Scientist: The target is a four-helix bundle protein from Flavobacterium, or possibly one domain of it. Its sequence is MENDLEILFRKAASLQEEMRLIFKRNNLKSTQLKYLSKAEFDQWMNLHNESIILTKKISKLISQKA

The binder is an antibody Fv, numbered sequentially along each chain, and it starts as VH: QVQLVQSGAEVKKPGSSVKVSCKASGGTFNIFAVSWVRQAPGQGLEWMGWIFPRIGYTNYAQKFQGRVIITADESSNTAYMELNSLKSEDTAVYYCAKGDKPLGDDNNYFDLFILAIWGQGTMVTVSS VL: DIVLTQTPLSLPVSLGDQASISCRSSQSLLGFFGDIQLHWYLQKPGQSPKLLIYKVSNRASGVPDRFSGSGSGTDFTLKISRVEAEDLGVYFCSQVTKYPRITFGAGTKLELK

Modelled complex:
């Protein structure tokens, strides 16, 4: 359980950093999705969808009695 | 109405260790993270680490990695913070604090770290 | 780690004044969930900190509506529309990101002139 949660938190931090860097390298604020290229918007959407799945898994593990 | 009640003030010598307790009263820790935060005299707040008491998982601030041990005993509804190799710079009030915001439908687990409930603080004095 | 810079460090006021406290982060706080985990705490003299505002602009239970929070990205502001004596103390901003990890600003002391 601890190893699983550590892996998931590390992945979550990596996803968050990837999504942040998409905006930073375009000199955009993180609310300015409409100014991303189609390729970068698609990348951001893939990361976002992955993060939704990940958060459900993390929340389930946090909520379980060990 | 959950309350966090901490152990009493301590006076310690350099090189020793201290273990502060934090007991939940009027409820349990539930799924919320319990954080330990310290405040040196006249200084600001400094996060030390957190634990999820139900599952025993911890995370420590880099500054305290290797010196702090945070634990919890769910059966006694108590969390603990042990700080080793004490120095005079460790003189501070030590607080435990926990979340109180329910986890929403979006499963935003960061909400579990909002420090809604604070203990009364424990003064730890390190002097020769 | 993320550094939060509060300004001013000391804010002298008269009762009834409007007060404004700034918190600036070293990088964007826009989170993974599209939220911003930027919180404000008030520590009155001799007391533990208490949660005042969570997630930028949400007042904690029992907090009067003269307190408001705003901001986005890296720049955040706490405002008190009319300062009362019970509002005196030290205000800390705080953030939660990444692993999760928590940091605090250095604090802003709201005090009488």
């Amino acid at each position: 359980m601890e190893n699983d949660l550590e892996i998931l938190f590390r992945k979550a931090a990596s996803l968050q950093e990837e999504m942040r860097l998409i905006f930073k390298r375009n000199n955009l604020k993180s609310t300015q999705l409409k100014y991303l290229s189609k390729a970068e918007f698609d990348q951001w959407m893939n990361l976002h969808n992955e993060s939704i799945i990940l958060t459900k898994k993390i929340s389930k593990l946090i909520s379980q009695k060990a | 109405q959950v309350q966090l009640v901490q152990s009493g003030a301590e006076v310690k010598k350099p090189g020793s260790s201290v273990k502060v307790s934090c007991k939940a009263s009027g409820g349990t820790f539930n799924i919320f993270a319990v954080s330990w935060v310290r405040q040196a005299p006249g200084q600001g707040l400094e996060w030390m680490g957190w634990i999820f008491p139900r599952i025993g998982y911890t995370n420590y601030a880099q500054k305290f990695q290797g010196r702090v041990i945070i634990t919890a005993d769910e059966s006694s509804n108590t969390a603990y913070m042990e700080l080793n190799s004490l120095k005079s710079e460790d003189t501070a009030v030590y607080y435990c604090a926990k979340g109180d915001k329910p986890l929403g439908d979006d499963n935003n687990y960061f909400d579990l770290f909002i420090l809604a409930i604070w203990g009364q603080g424990t003064m730890v004095t390190v002097s020769s | 780690d993320i550094v939060l810079t509060q300004t001013p460090l000391s804010l002298p006021v008269s009762l009834g004044d409007q007060a404004s406290i700034s918190c600036r982060s070293s990088q964007s706080l826009l989170g993974f969930f599209g939220d911003i985990q930027l919180h404000w705490y008030l520590q009155k003299p001799g007391q533990s900190p208490k949660l005042l505002i969570y997630k930028v602009s949400n007042r904690a239970s029992g907090v009067p509506d003269r307190f408001s929070g705003s901001g986005s990205g890296t720049d955040f502001t706490l405002k008190i529309s009319r300062v009362e004596a019970e509002d005196l103390g030290v205000y800390f901003c705080s953030q939660v990101t990444k692993y999760p990890r928590i940091t605090f600003g250095a604090g802003t002391k709201l005090e009488l002139k």

Where does it sit?

Colleague: Mainly across two helical stretches of the target, from E2 to Q16 and from S51 to K65. Residues I call heavy or light belong to the antibody, and all others to the target. The structures and binding effects are computed, not measured.

Scientist: What does light F32M + light T97D do?

Colleague: It is expected to help, and becomes the running best. In CDR-L1, light F32 touches A12, Q16, S51 and T55, while the slimmer methionine keeps Q16 and S51. Light 97, in CDR-L3, has no lasting contact either way, but neighboring light K98 gains A13 and a salt bridge to E17. Neither mutation can take sole credit.

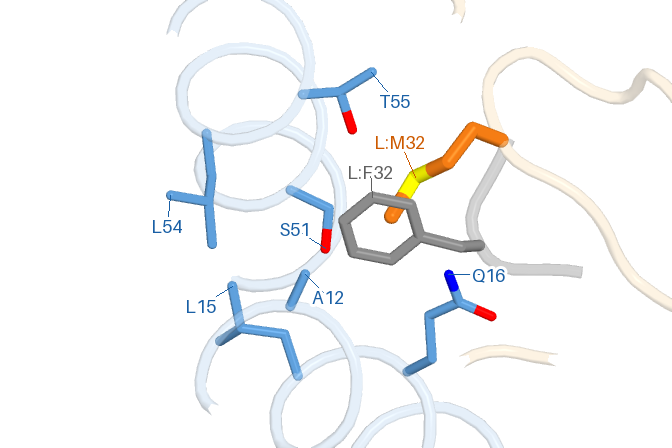
Light F32M near target A12, Q16, S51 and T55, with the old side chain gray, the new one orange and target residues blue. Here and below, any dashes link polar atoms that lie close in one sampled model; a bond that most other predictions lack is treated as absent in the text.

Scientist: And heavy N108P + light Y99F?

Colleague: A large predicted loss. Heavy N108, in CDR-H3, grazes T55 and S59, and light Y99 lies against A13, but the candidate has no reliable placement. Proline may constrain the loop, or the tyrosine hydroxyl may matter.

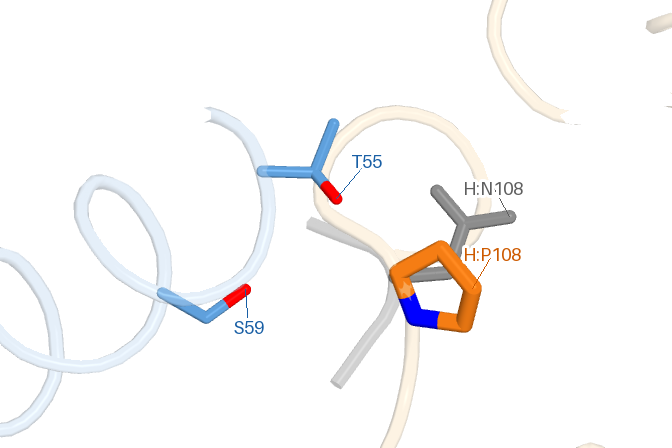
Heavy N108P beside target T55 and S59.

Scientist: How about heavy L103G + heavy Y109M?

Colleague: Predicted affinity is lower. In CDR-H3, heavy L103 brushes S59 and S63, which glycine does not. Methionine keeps heavy Y109's contacts with F9, T55 and I58, but loses I62 and the backbone hydrogen bond to S59, and the antibody shifts. A looser loop or the missing ring could be responsible.

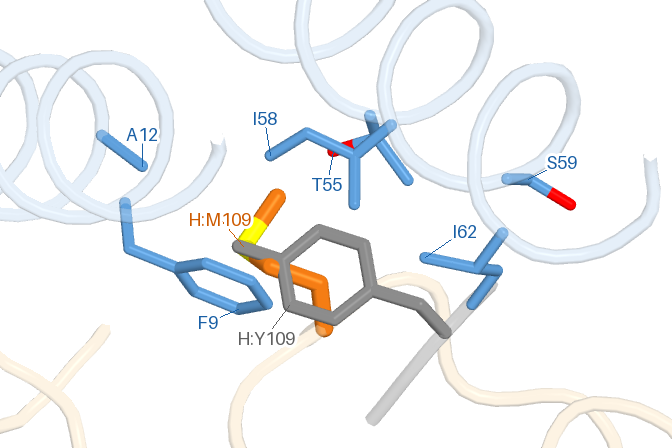
Heavy Y109M among target F9, T55, I58, S59 and I62.

Scientist: What about light K98L?

Colleague: It is predicted to be tolerated, with no real change, so the running best keeps lysine. Leucine still touches A13 and Q16 but gives up the salt bridge to E17. That suggests the charge adds little here.

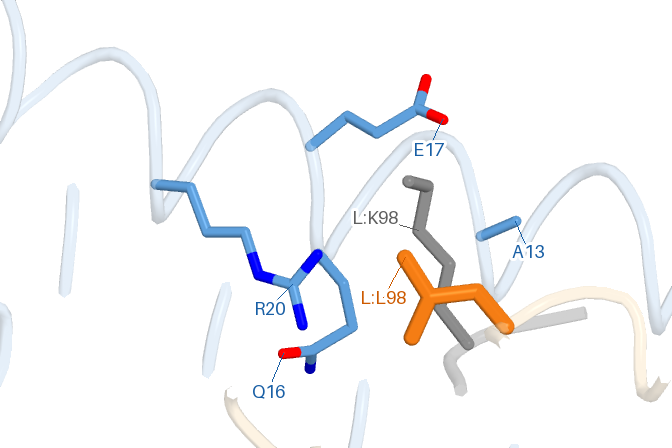
Light K98L near target A13, Q16 and E17.

Scientist: Heavy N107D + light P100V?

Colleague: That pair is expected to hurt badly. Heavy N107 touches K56 and hydrogen-bonds to S59 through its backbone, while light P100 rests on F9. Aspartate might seem a good partner for K56, yet the candidate settles into no convincing arrangement, and either mutation could be why.

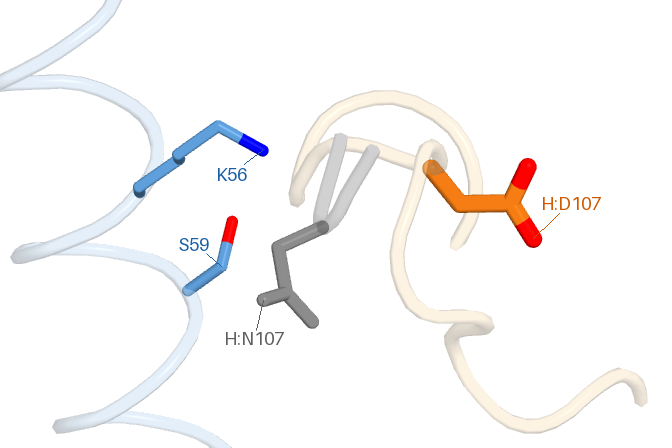
Heavy N107D beside target K56 and S59.

Scientist: What happens with light G31L?

Colleague: A predicted gain, and it is carried forward. The glycine has no stable contact and leucine only skims Q16, but light F33 now reaches H48 and S51. The benefit may come from repositioning CDR-L1.

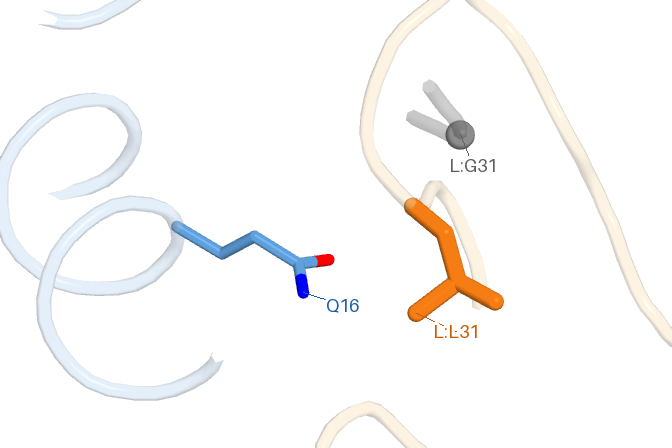
Light G31L near target Q16.

Scientist: And light P100S?

Colleague: It is predicted to be severely damaging. The proline lies against F9, and with serine the complex can no longer be modelled with confidence. Proline probably supplies both a nonpolar surface for that ring and a fixed shape for CDR-L3.

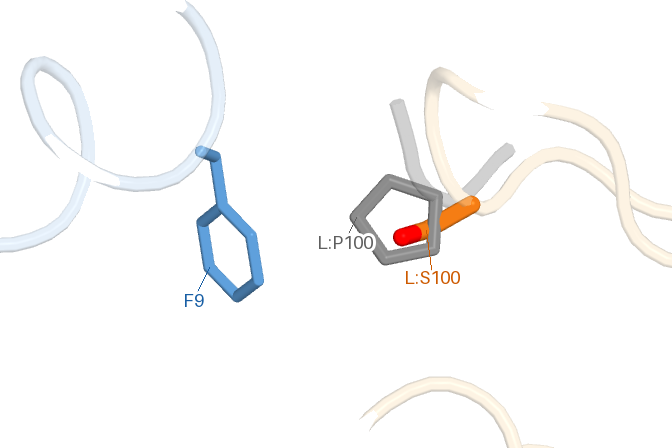
Light P100S beside target F9.

Scientist: What of light Y99I + light P100W?

Colleague: Predicted affinity is much lower. The original pair covers A13 and F9, and the replacements yield no dependable fit. Tryptophan, like valine earlier, is nonpolar, so hydrophobicity may not be enough to replace the proline, though both come with a second mutation.

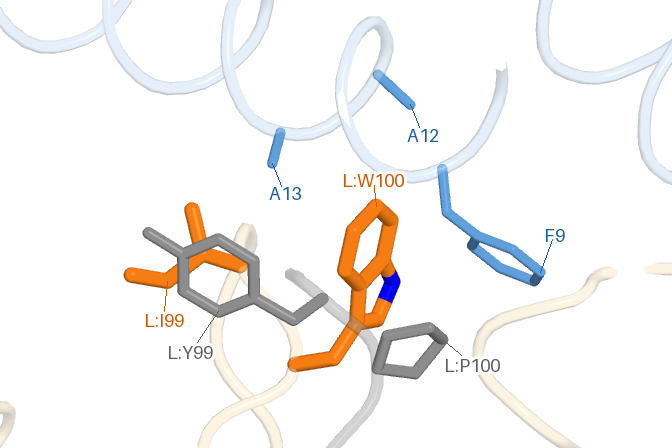
Light Y99I + light P100W near target F9, A12 and A13.

Scientist: How does heavy Y109H fare?

Colleague: It is expected to hurt a great deal. Histidine keeps tyrosine's contacts with F9, T55 and I58 and hydrogen-bonds to S59, but the antibody moves and heavy Y57 loses E2 and E6. A smaller, more polar ring probably suits this largely nonpolar patch less well.

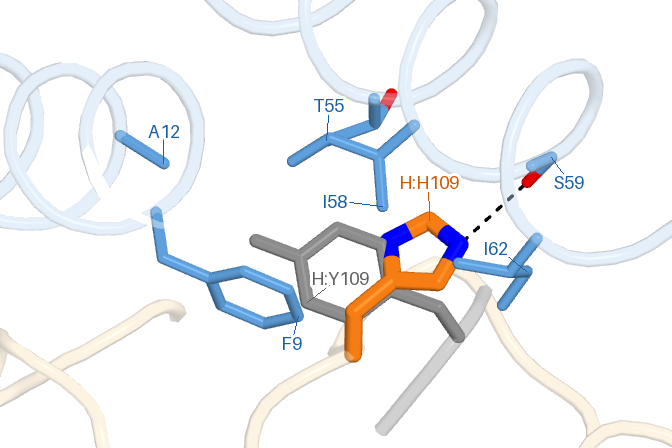
Heavy Y109H among target F9, T55, I58 and S59.

Scientist: And heavy F52P?

Colleague: The predicted loss is large. Heavy F52, in CDR-H2, sits against I62, and the proline candidate has no trustworthy docking. It removes a broad hydrophobic surface and may also distort the loop.

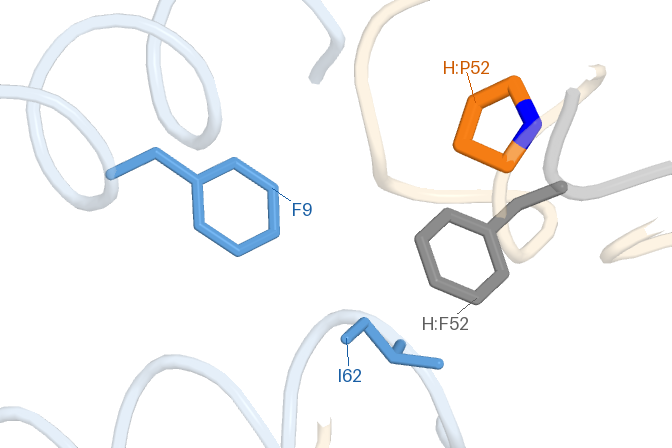
Heavy F52P, overlaid on the earlier design's pose, near target F9 and I62.

Scientist: What about heavy R54S + heavy I55L?

Colleague: These CDR-H2 mutations are predicted to be damaging. Serine keeps the K65 contact but loses arginine's hydrogen bond to the S63 backbone. Heavy 55 trades L5 for I62 and K65, and heavy Y57 loses E2. New contacts elsewhere, including heavy W50 with F9, apparently don't compensate.

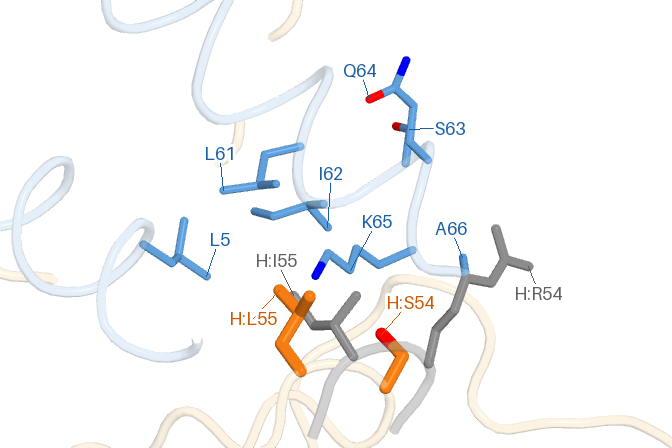
Heavy R54S + heavy I55L near target L5, I62, S63 and K65.

Scientist: Heavy I31F + light M32F?

Colleague: Predicted affinity falls sharply. Heavy I31, in CDR-H1, touches S63, and light M32 meets Q16, with a backbone hydrogen bond. With both rings the placement becomes uncertain. The starting design accommodates light F32, which casts suspicion on bulk at heavy 31, but light 31 has changed since then too.

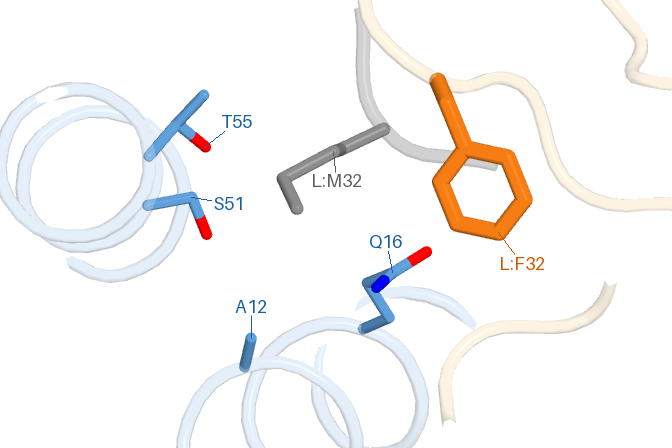
Light M32F, overlaid on the earlier design's pose, near target A12, Q16, S51 and T55.

Scientist: What does heavy F110S + light K98Q give?

Colleague: A steep predicted loss. Heavy F110 only grazes Q16, light K98 meets A13, Q16 and E17, and the candidate finds no clear binding mode. Since the salt bridge looks dispensable with leucine, the trouble may be lost nonpolar bulk at either position.

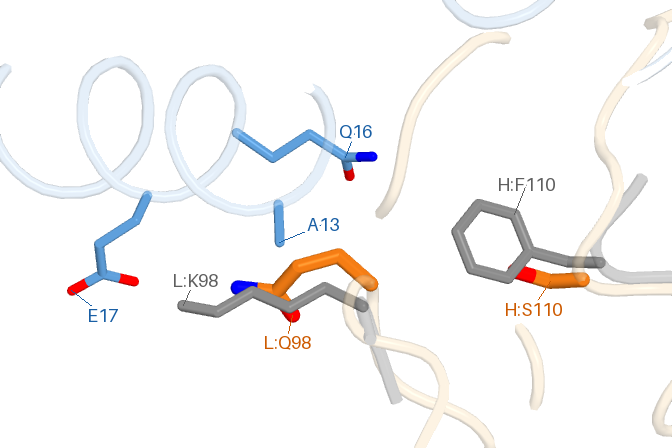
Heavy F110S + light K98Q, with target A13, Q16 and E17.

Scientist: And light F33N?

Colleague: It is expected to hurt. The phenylalanine spans H48, S51, I52 and T55, whereas asparagine holds none of them, and heavy R54 also loses its hydrogen bond. A short polar side chain seems unable to cover this stretch of helix.

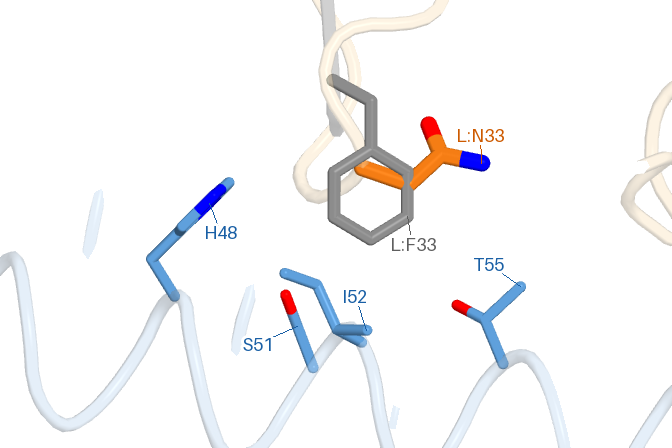
Light F33N near target H48, S51, I52 and T55.

Scientist: How about light S28L + light K98L?

Colleague: The pair is predicted to be advantageous, and joins the running best. Light 28 goes from no sustained contact to touching R20 and F23, with a backbone hydrogen bond to R20. Light L98 meets A12 and Q16, without the salt bridge. The antibody shifts, bringing heavy W50 and heavy F52 onto F9. Light K98L alone is neutral in an earlier background, so light S28L is the likelier contributor.

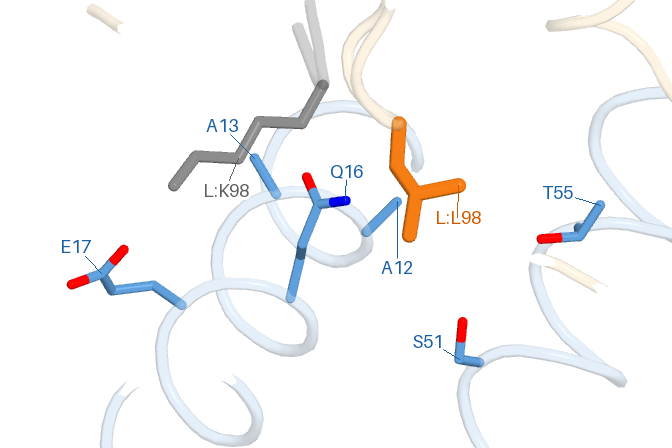
Light K98L near target A12, A13, Q16 and E17.

Scientist: Heavy Y109F + light L31D?

Colleague: That is predicted to be highly damaging. Heavy Y109 contacts F9, T55, I58, S59 and I62, and light L31 now lies against T31 in a target loop. The candidate cannot be placed reliably. The missing hydroxyl, a charge replacing leucine, or both could explain it.

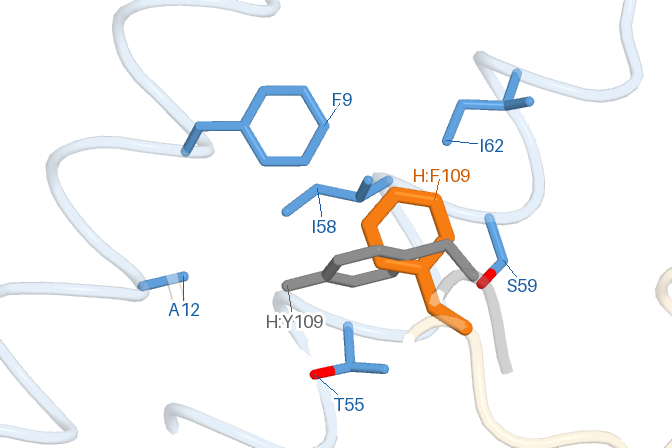
Heavy Y109F, overlaid on the earlier design's pose, among target F9, T55, I58, S59 and I62.

Scientist: And heavy F110L?

Colleague: Predicted affinity is higher, so it is kept. Phenylalanine rests against T55, while leucine hardly reaches it, so the local contact doesn't explain the gain. The smaller side chain may let the antibody resettle: light L28 gains L33, heavy I55 gains K65, and heavy R54 trades its S63 hydrogen bond for contact with A66.

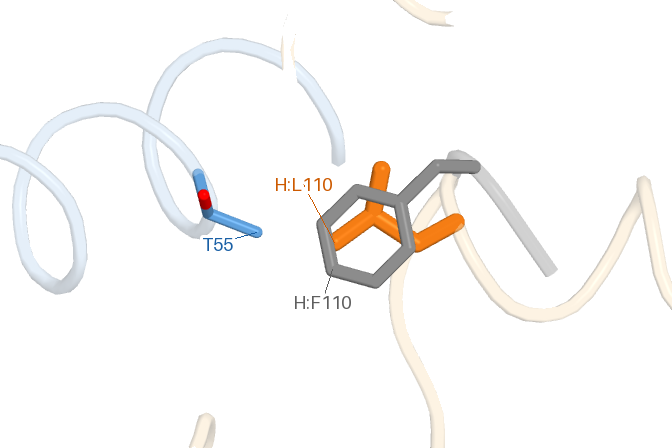
Heavy F110L beside target T55.

Scientist: Which design comes out best overall?

Colleague: That last one, with a confidently modelled interface and a large predicted gain over the start. It carries heavy F110L and light S28L + G31L + F32M + T97D + K98L. Its sequence is VH: QVQLVQSGAEVKKPGSSVKVSCKASGGTFNIFAVSWVRQAPGQGLEWMGWIFPRIGYTNYAQKFQGRVIITADESSNTAYMELNSLKSEDTAVYYCAKGDKPLGDDNNYLDLFILAIWGQGTMVTVSS VL: DIVLTQTPLSLPVSLGDQASISCRSSQLLLLMFGDIQLHWYLQKPGQSPKLLIYKVSNRASGVPDRFSGSGSGTDFTLKISRVEAEDLGVYFCSQVDLYPRITFGAGTKLELK

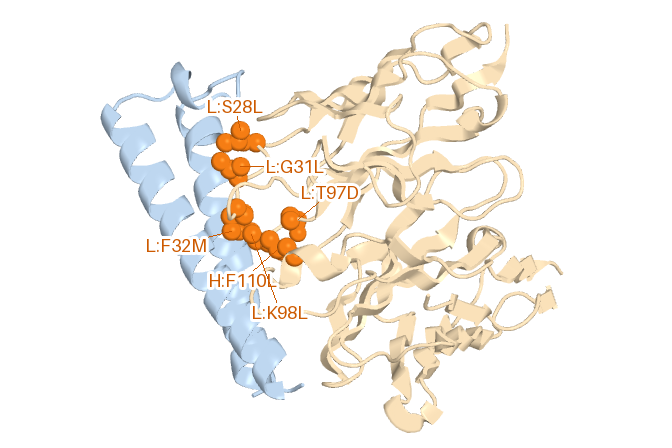
The final complex, with the target pale blue, the binder pale orange and side chains that differ from the start as orange spheres.

Scientist: So what does this target want from a binder?

Colleague: The predictions favor nonpolar and aromatic cover for F9, T55, I58 and I62. Heavy Y109 spans all four, heavy F52 meets F9 and I62, and heavy W50, heavy Y57 and light P100 also surround F9. Tyrosine at heavy 109, phenylalanine at heavy 52 and proline at light 100 outperform every candidate that replaces them.

They also favor a hydrophobic CDR-L1. In the final model, light L28 and light L30 meet W44, light L31 makes a backbone hydrogen bond to H48, and light M32 and light F33 cover I52 and T55. Q16 provides a polar anchor, hydrogen-bonding with light D97 and the backbone of light L98, while the E17 salt bridge appears optional.

At heavy 110, leucine is preferred to phenylalanine. The changes to avoid, on these predictions, are smaller polar side chains at heavy 109, light 33 or light 100, and proline at heavy 52.